# Binder substitutions against protein-arginine-phosphatase

Target, protein-arginine-phosphatase from Bacillales: MYRILFVCTGNTCRSPMAEAILKQQLLEAGIPNIEVKSAGVAAGTGFPMSEGALHALSQRQIPGQEHMSQMFTEELGNWADLILTMTTSHKQLVGNRFPQFLDKVFTLKEYAGGYSDWDIADPFGGGQEDYNQSADEIEQAILKIVPTLQKFDT

Starting minibinder: ESELAKELKKIVSDALENEMPALTEEQKKNLEDIFNIAIDVYPLEDLKKFFDEALRDFAGPGYPYGYDESKMNEEDKEMVKLLFRILEVLEKQ

Co-folded model of the target and the binder:
């Protein structure tokens, strides 16, 4: 079982959208042996996705209502085979706090390849179009990585 | 280490030690370490963004327009108070 963890700050916007999008893409690609979770480096416990994130997912026909925010911990870092952060700042923070994870921490866009800017913008405080744009950036990067994940489906 | 960093780290340490009794010592240590690293590593504008994002996530999905403290547990209320104090200091820079 290969395990992927998405990380942002609060685990109510970007990282849970990434979790939901990747789960949907793995289902559609027939890749059942990959687990996906998300967490936040400074997250409260048990908050649902923000309304804008839920709406962005619903426009992609992805249900996302089960999400409950959680803190990124050493335990979750140990659980993950791959840690994908939403921004370079998140990557830097995780790598400094948990140097043992440096070899498995990348930004999502860094890992996908072909980008000059590795950051997914924070949609919070913006309009629905900002959430939709962040969801689109996440989806495009995930579409690039899904074919490479087939090798971990054992 | 700058005087700003010393001030922010003291604010974080005092709040976690004195104001968040429901958190375990491990949870307090993890939060303090994360905040202190962000304080040491991030340029000022990234640091403001980090704490602003954290405030919004701890305050919940209604913040700021539907923010209602009466529906929050005490730990999240105390975290929001801490984050307000941090941002107040940062905005004066």

All structures and binding changes here are computed, not measured.

## Round 1: E53R/D57Y

Binder E53 forms a salt bridge with target R14 and a hydrogen bond with T9, while binder D57 hydrogen-bonds to target T12 and the G10 backbone. Would E53R/D57Y be worth keeping?

No, predicted binding declines, and the starting sequence remains the working design. The complex cannot be modelled reliably, so the new contacts are unknown. Placing a positive charge near target R14 may hurt, but either substitution could be responsible.

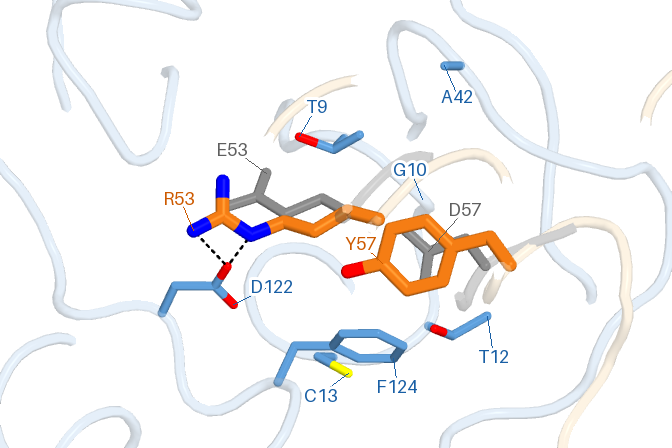
E53R/D57Y near target T9, T12 and D122, with old side chains gray, new ones orange and target residues blue. Dashes in these pictures mark polar contacts in a single prediction; a bond that most other predictions lack is treated as absent in the text.

## Round 2: Y42I/D46E

Binder loop residue Y42 rests against target S89 and L93 and hydrogen-bonds to the S89 backbone; binder D46 only grazes S89. Would Y42I/D46E make the design bind any differently?

Yes, it is predicted to bind more strongly, and both substitutions enter the working design. I42 still touches target S89, and E46 hydrogen-bonds to that serine, despite lying near the target's acidic D119. Glutamate's longer reach may help, though this round cannot separate the two changes.

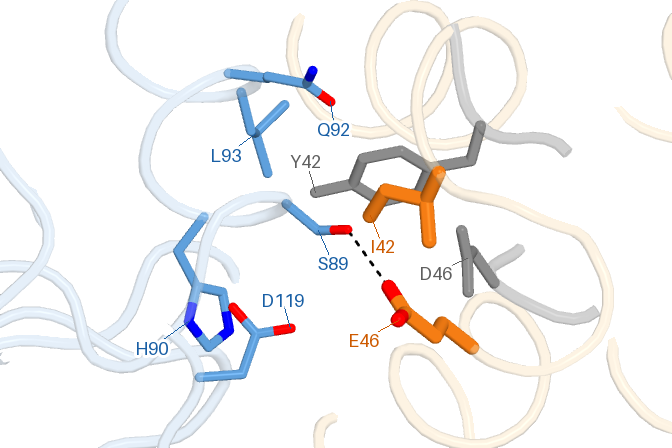
Y42I/D46E beside target S89, L93 and D119.

## Round 3: I42S

Binder I42 now leans on target S89. Does binding go down after I42S?

Yes, predicted binding falls sharply, so I42 stays. Serine makes no lasting contact with the target, and binder A38 and F50 lose their contacts with target L93 and V41, respectively. A small polar side chain probably cannot supply the packing this site needs.

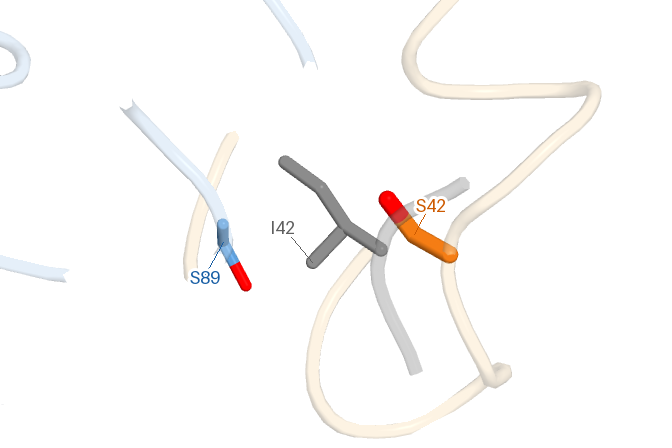
I42S next to target S89.

## Round 4: E53L

In the binder's third helix, E53 pairs with target R14 and hydrogen-bonds to T9 and the G10 backbone, but sits near the target's negative D122. What does E53L do to binding?

It greatly weakens predicted binding and is dropped. No dependable bound structure emerges. Leucine can form neither the salt bridge nor the hydrogen bonds, a loss that likely outweighs any relief from charge repulsion.

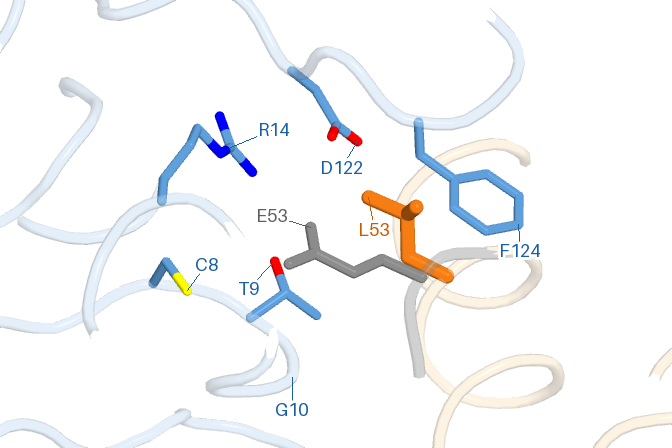
E53L among target T9, G10, R14 and D122.

## Round 5: I34W/I37F

On the binder's second helix, I34 and I37 both lie against target L93 and R97, and I37 also meets target N96. Is there any binding penalty from I34W/I37F?

Yes, a large predicted penalty, so both isoleucines stay. The binder's placement becomes uncertain. The aromatic rings may be too bulky where these helices meet, although the effect of each alone is unknown.

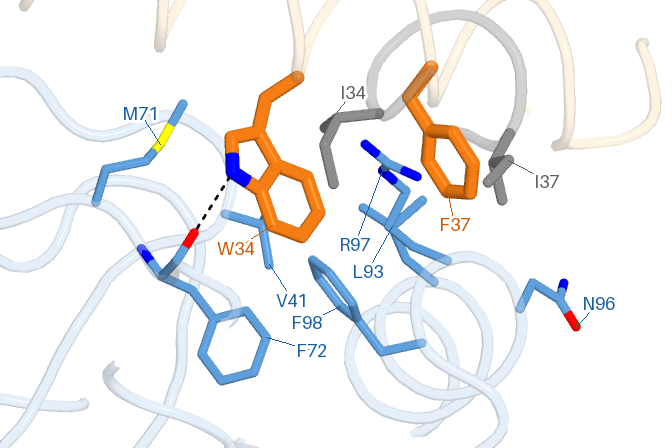
I34W/I37F facing target L93, N96 and R97.

## Round 6: A54F

Binder A54, in the third helix, makes only glancing contact with target T9 and A42. Does A54F damage the interface?

Yes, binding is expected to suffer badly, and A54 is retained. There is no trustworthy model of the new contacts. Alanine's light contact need not mean spare room: a phenyl ring here may push the binder away from the target's loops.

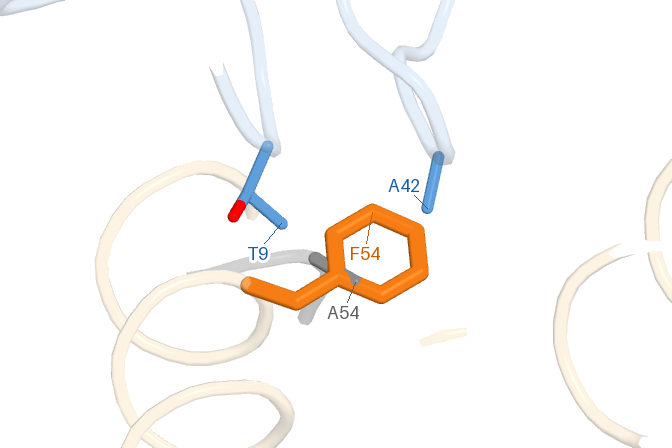
A54F beside target T9 and A42.

## Round 7: L16F/L31Y

In the working design, neither L16 in the first helix nor L31 in the second touches the target consistently. Would L16F/L31Y be worth adopting?

Yes, predicted binding improves greatly, and both are carried forward. Y31 settles against target A42 and M71 and hydrogen-bonds to the A43 backbone, while F16 has no regular target partner. This suggests that tyrosine's ring and hydroxyl supply the gain, but an indirect contribution from F16 remains possible.

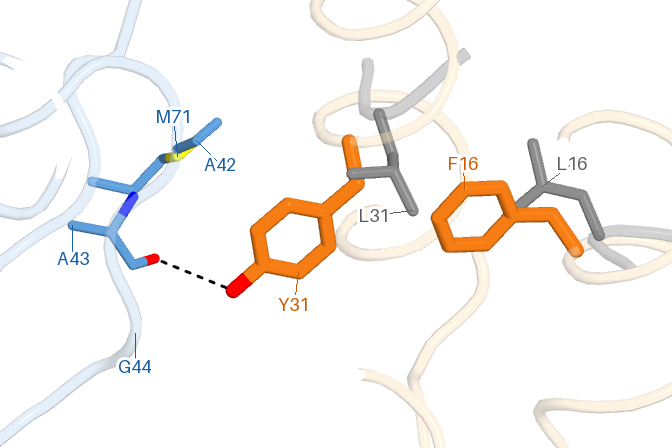
L16F/L31Y, shown with target A42, A43 and M71.

## Round 8: E53K/R56M

Binder E53 still engages target T9 and R14, and binder R56, a turn along the helix, lies against target F124. Would E53K/R56M leave binding any different?

Yes, it is predicted to be much weaker, and neither is kept. K53 touches target T9 without the hydrogen bond or the R14 salt bridge, while M56 preserves the F124 contact. Binder E46 also loses its bond to target S89. Charge reversal at binder position 53 is the likelier cause, though it is not tested alone.

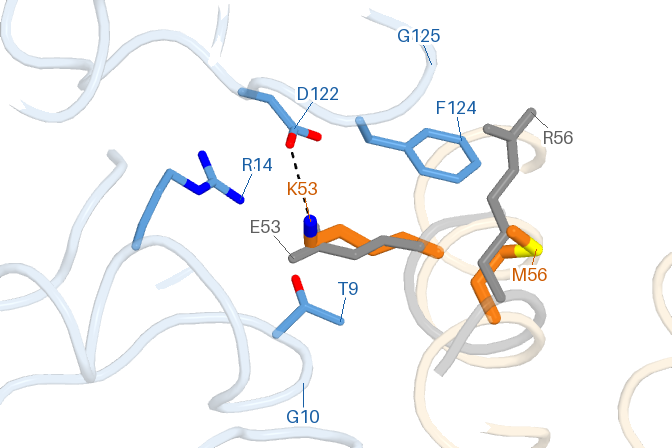
E53K/R56M near target T9, R14, D122 and F124.

## Round 9: E53Y

Binder E53 offers its carboxylate to target R14 and T9. Does binding drop with E53Y?

Yes, modelled binding drops steeply, so E53 remains. Tyrosine fits against target T9, C13 and F124, but the salt bridge and the T9 hydrogen bond disappear. Added packing apparently cannot replace an acidic group at this site.

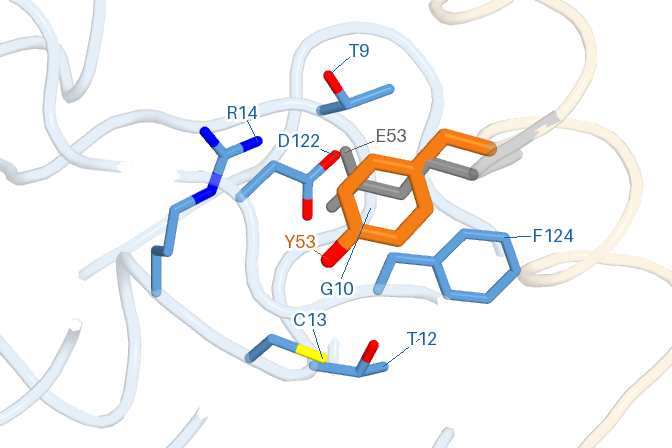
E53Y among target T9, C13, R14 and F124.

## Round 10: Y31F/N73S

Binder Y31 contacts target A42 and M71 and hydrogen-bonds to the A43 backbone; binder loop residue N73 has no stable target contact. What does Y31F/N73S do to binding?

It weakens predicted binding, leaving the working design unchanged. F31 retains only the contact with target M71, and S73 gains none. The missing hydroxyl is the most plausible explanation, although N73S could contribute.

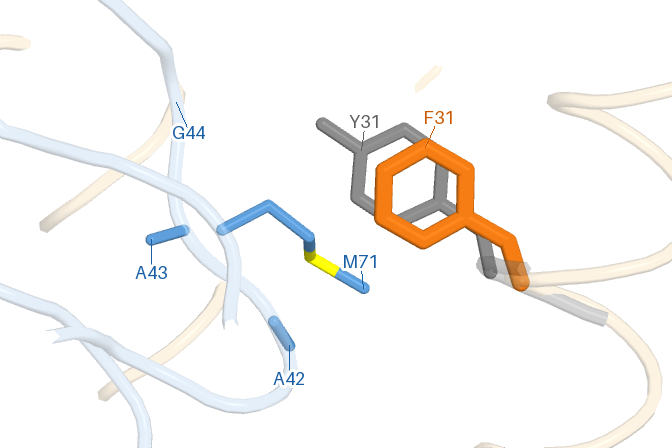
Y31F beside target A42, A43 and M71.

## Round 11: A38P/I42Y

Binder A38, in the second helix, just brushes target L93, while binder I42 sits against target S89 and L93. Does A38P/I42Y carry a binding penalty?

Yes, the computed penalty is large, and the pair is discarded. The bound arrangement is too uncertain to read contacts from. Proline may distort the helix, and the starting design accommodates Y42, so suspicion falls mainly on A38P without clearing I42Y.

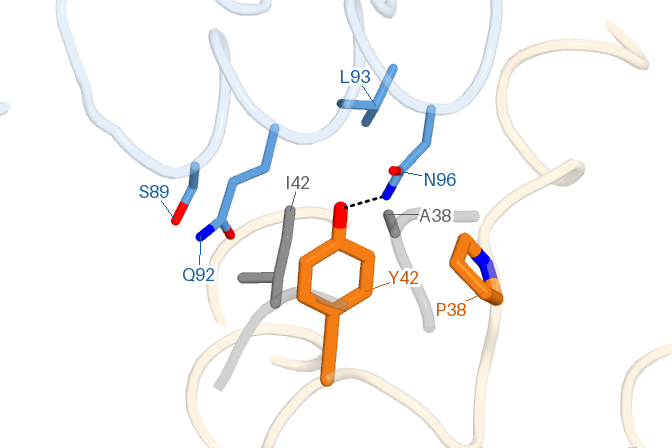
A38P/I42Y near target S89, Q92 and L93.

## Round 12: E46A

Binder E46, in the third helix, hydrogen-bonds to target S89 near the like-charged D119. Does E46A harm the interface?

Yes, binding is expected to suffer, so E46 stays. Alanine scarcely reaches target S89, and no contacts change elsewhere. The hydrogen bond therefore seems worth more than any repulsion from target D119 costs.

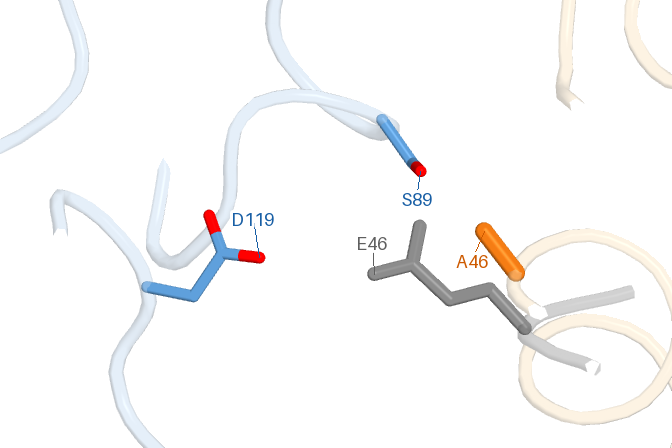
E46A with target S89 and D119.

## Round 13: D33I/F58N

Binder D33 forms a salt bridge with target R97, and binder F58 lies against target loop residues G44 and F47. Is D33I/F58N worth keeping?

No, predicted binding declines, and both are set aside. I33 touches target R97 without pairing charges, while N58 trades the ring's packing for a hydrogen bond to the target's A42 backbone. Either loss could explain the decline, and the new bond apparently does not compensate.

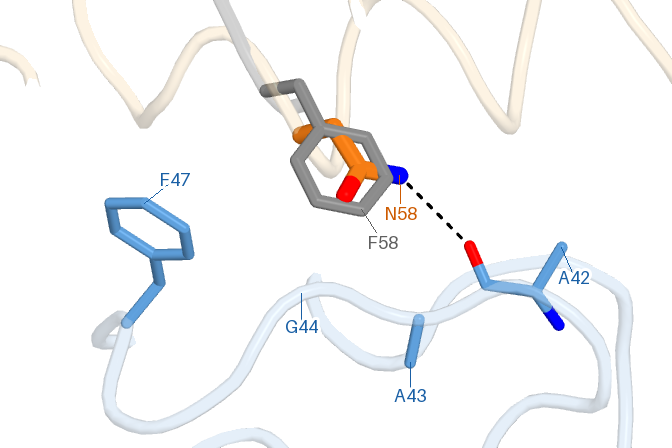
F58N near target A42, G44 and F47.

## Round 14: I42L

From its loop, binder I42 contacts target S89 and L93. Would I42L make the design bind any differently?

Yes, it is predicted to bind more strongly, and L42 joins the working design. Leucine touches the same target residues. Nearby, binder I34 exchanges target R97 for L93, and binder I37 loses its L93 contact. Leucine's branching may fit better, but the contacts do not clearly explain the gain.

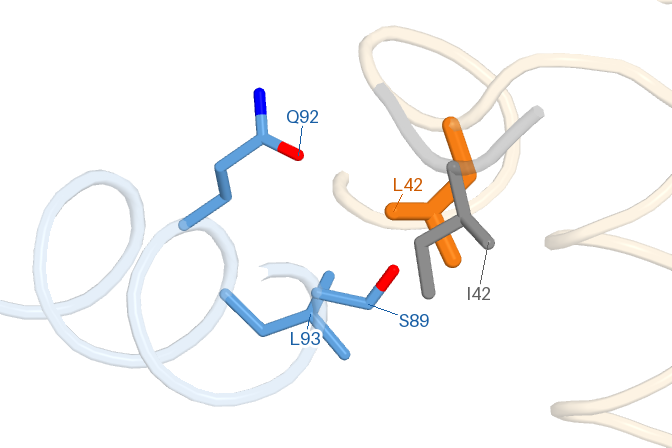
I42L against target S89, Q92 and L93.

## Round 15: N30T/F58Y

Binder N30, in the second helix, skims target M71, T73 and R97, while binder F58 rests on target A43, G44 and F47. Does binding go down after N30T/F58Y?

Yes, predicted binding decreases, and neither is adopted. T30 meets target M71, and Y58 touches target G44 and F47 and hydrogen-bonds to the G44 backbone, but loses A43. Burying a hydroxyl may cost more than its bond returns, though the cause cannot be assigned to either substitution.

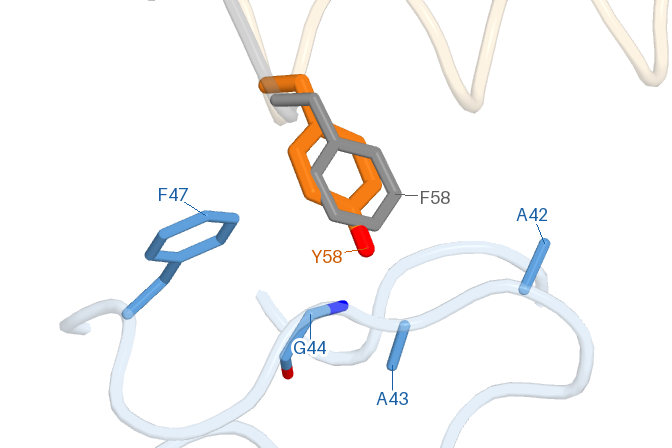
F58Y beside target A43, G44 and F47.

## What the predictions favor

The best design is the one from round 14. It carries L16F/L31Y/Y42L/D46E, has a confidently modelled interface and is predicted to bind far better than the start.

Final sequence: ESELAKELKKIVSDAFENEMPALTEEQKKNYEDIFNIAIDVLPLEELKKFFDEALRDFAGPGYPYGYDESKMNEEDKEMVKLLFRILEVLEKQ

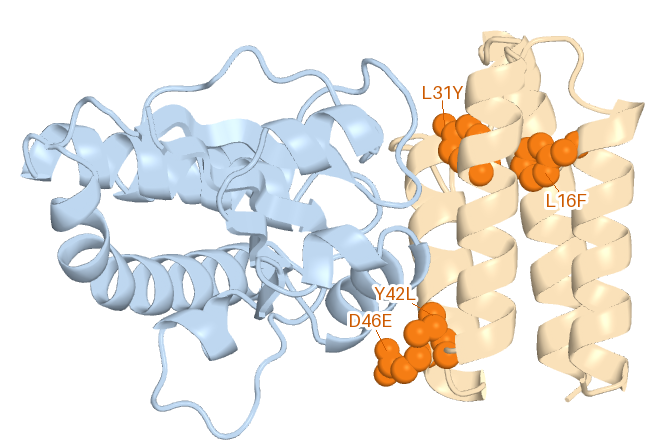
The whole final complex, with the target pale blue, the binder pale orange and side chains that differ from the start as orange spheres.

The predictions most consistently favor glutamate at binder position 53, paired with target R14 and T9. They also favor tyrosine at 31, reaching the target's A43 backbone, and glutamate at 46, reaching target S89. Binder position 42 does best with a medium-sized hydrophobic side chain: leucine ranks above isoleucine, and serine far below isoleucine.

Evidence from paired substitutions more tentatively supports keeping binder D33 opposite target R97, the isoleucines at 34 and 37 against that same target helix, and binder R56, D57 and F58 against the target's loops.

In the binder, the predictions argue against positive or hydrophobic residues at 53, a bulky ring at 54, aromatics at 34 and 37 together, and probably proline at 38. An extra hydrogen bond is no guarantee of improvement: both variants that add one at binder position 58 rank below the design with phenylalanine.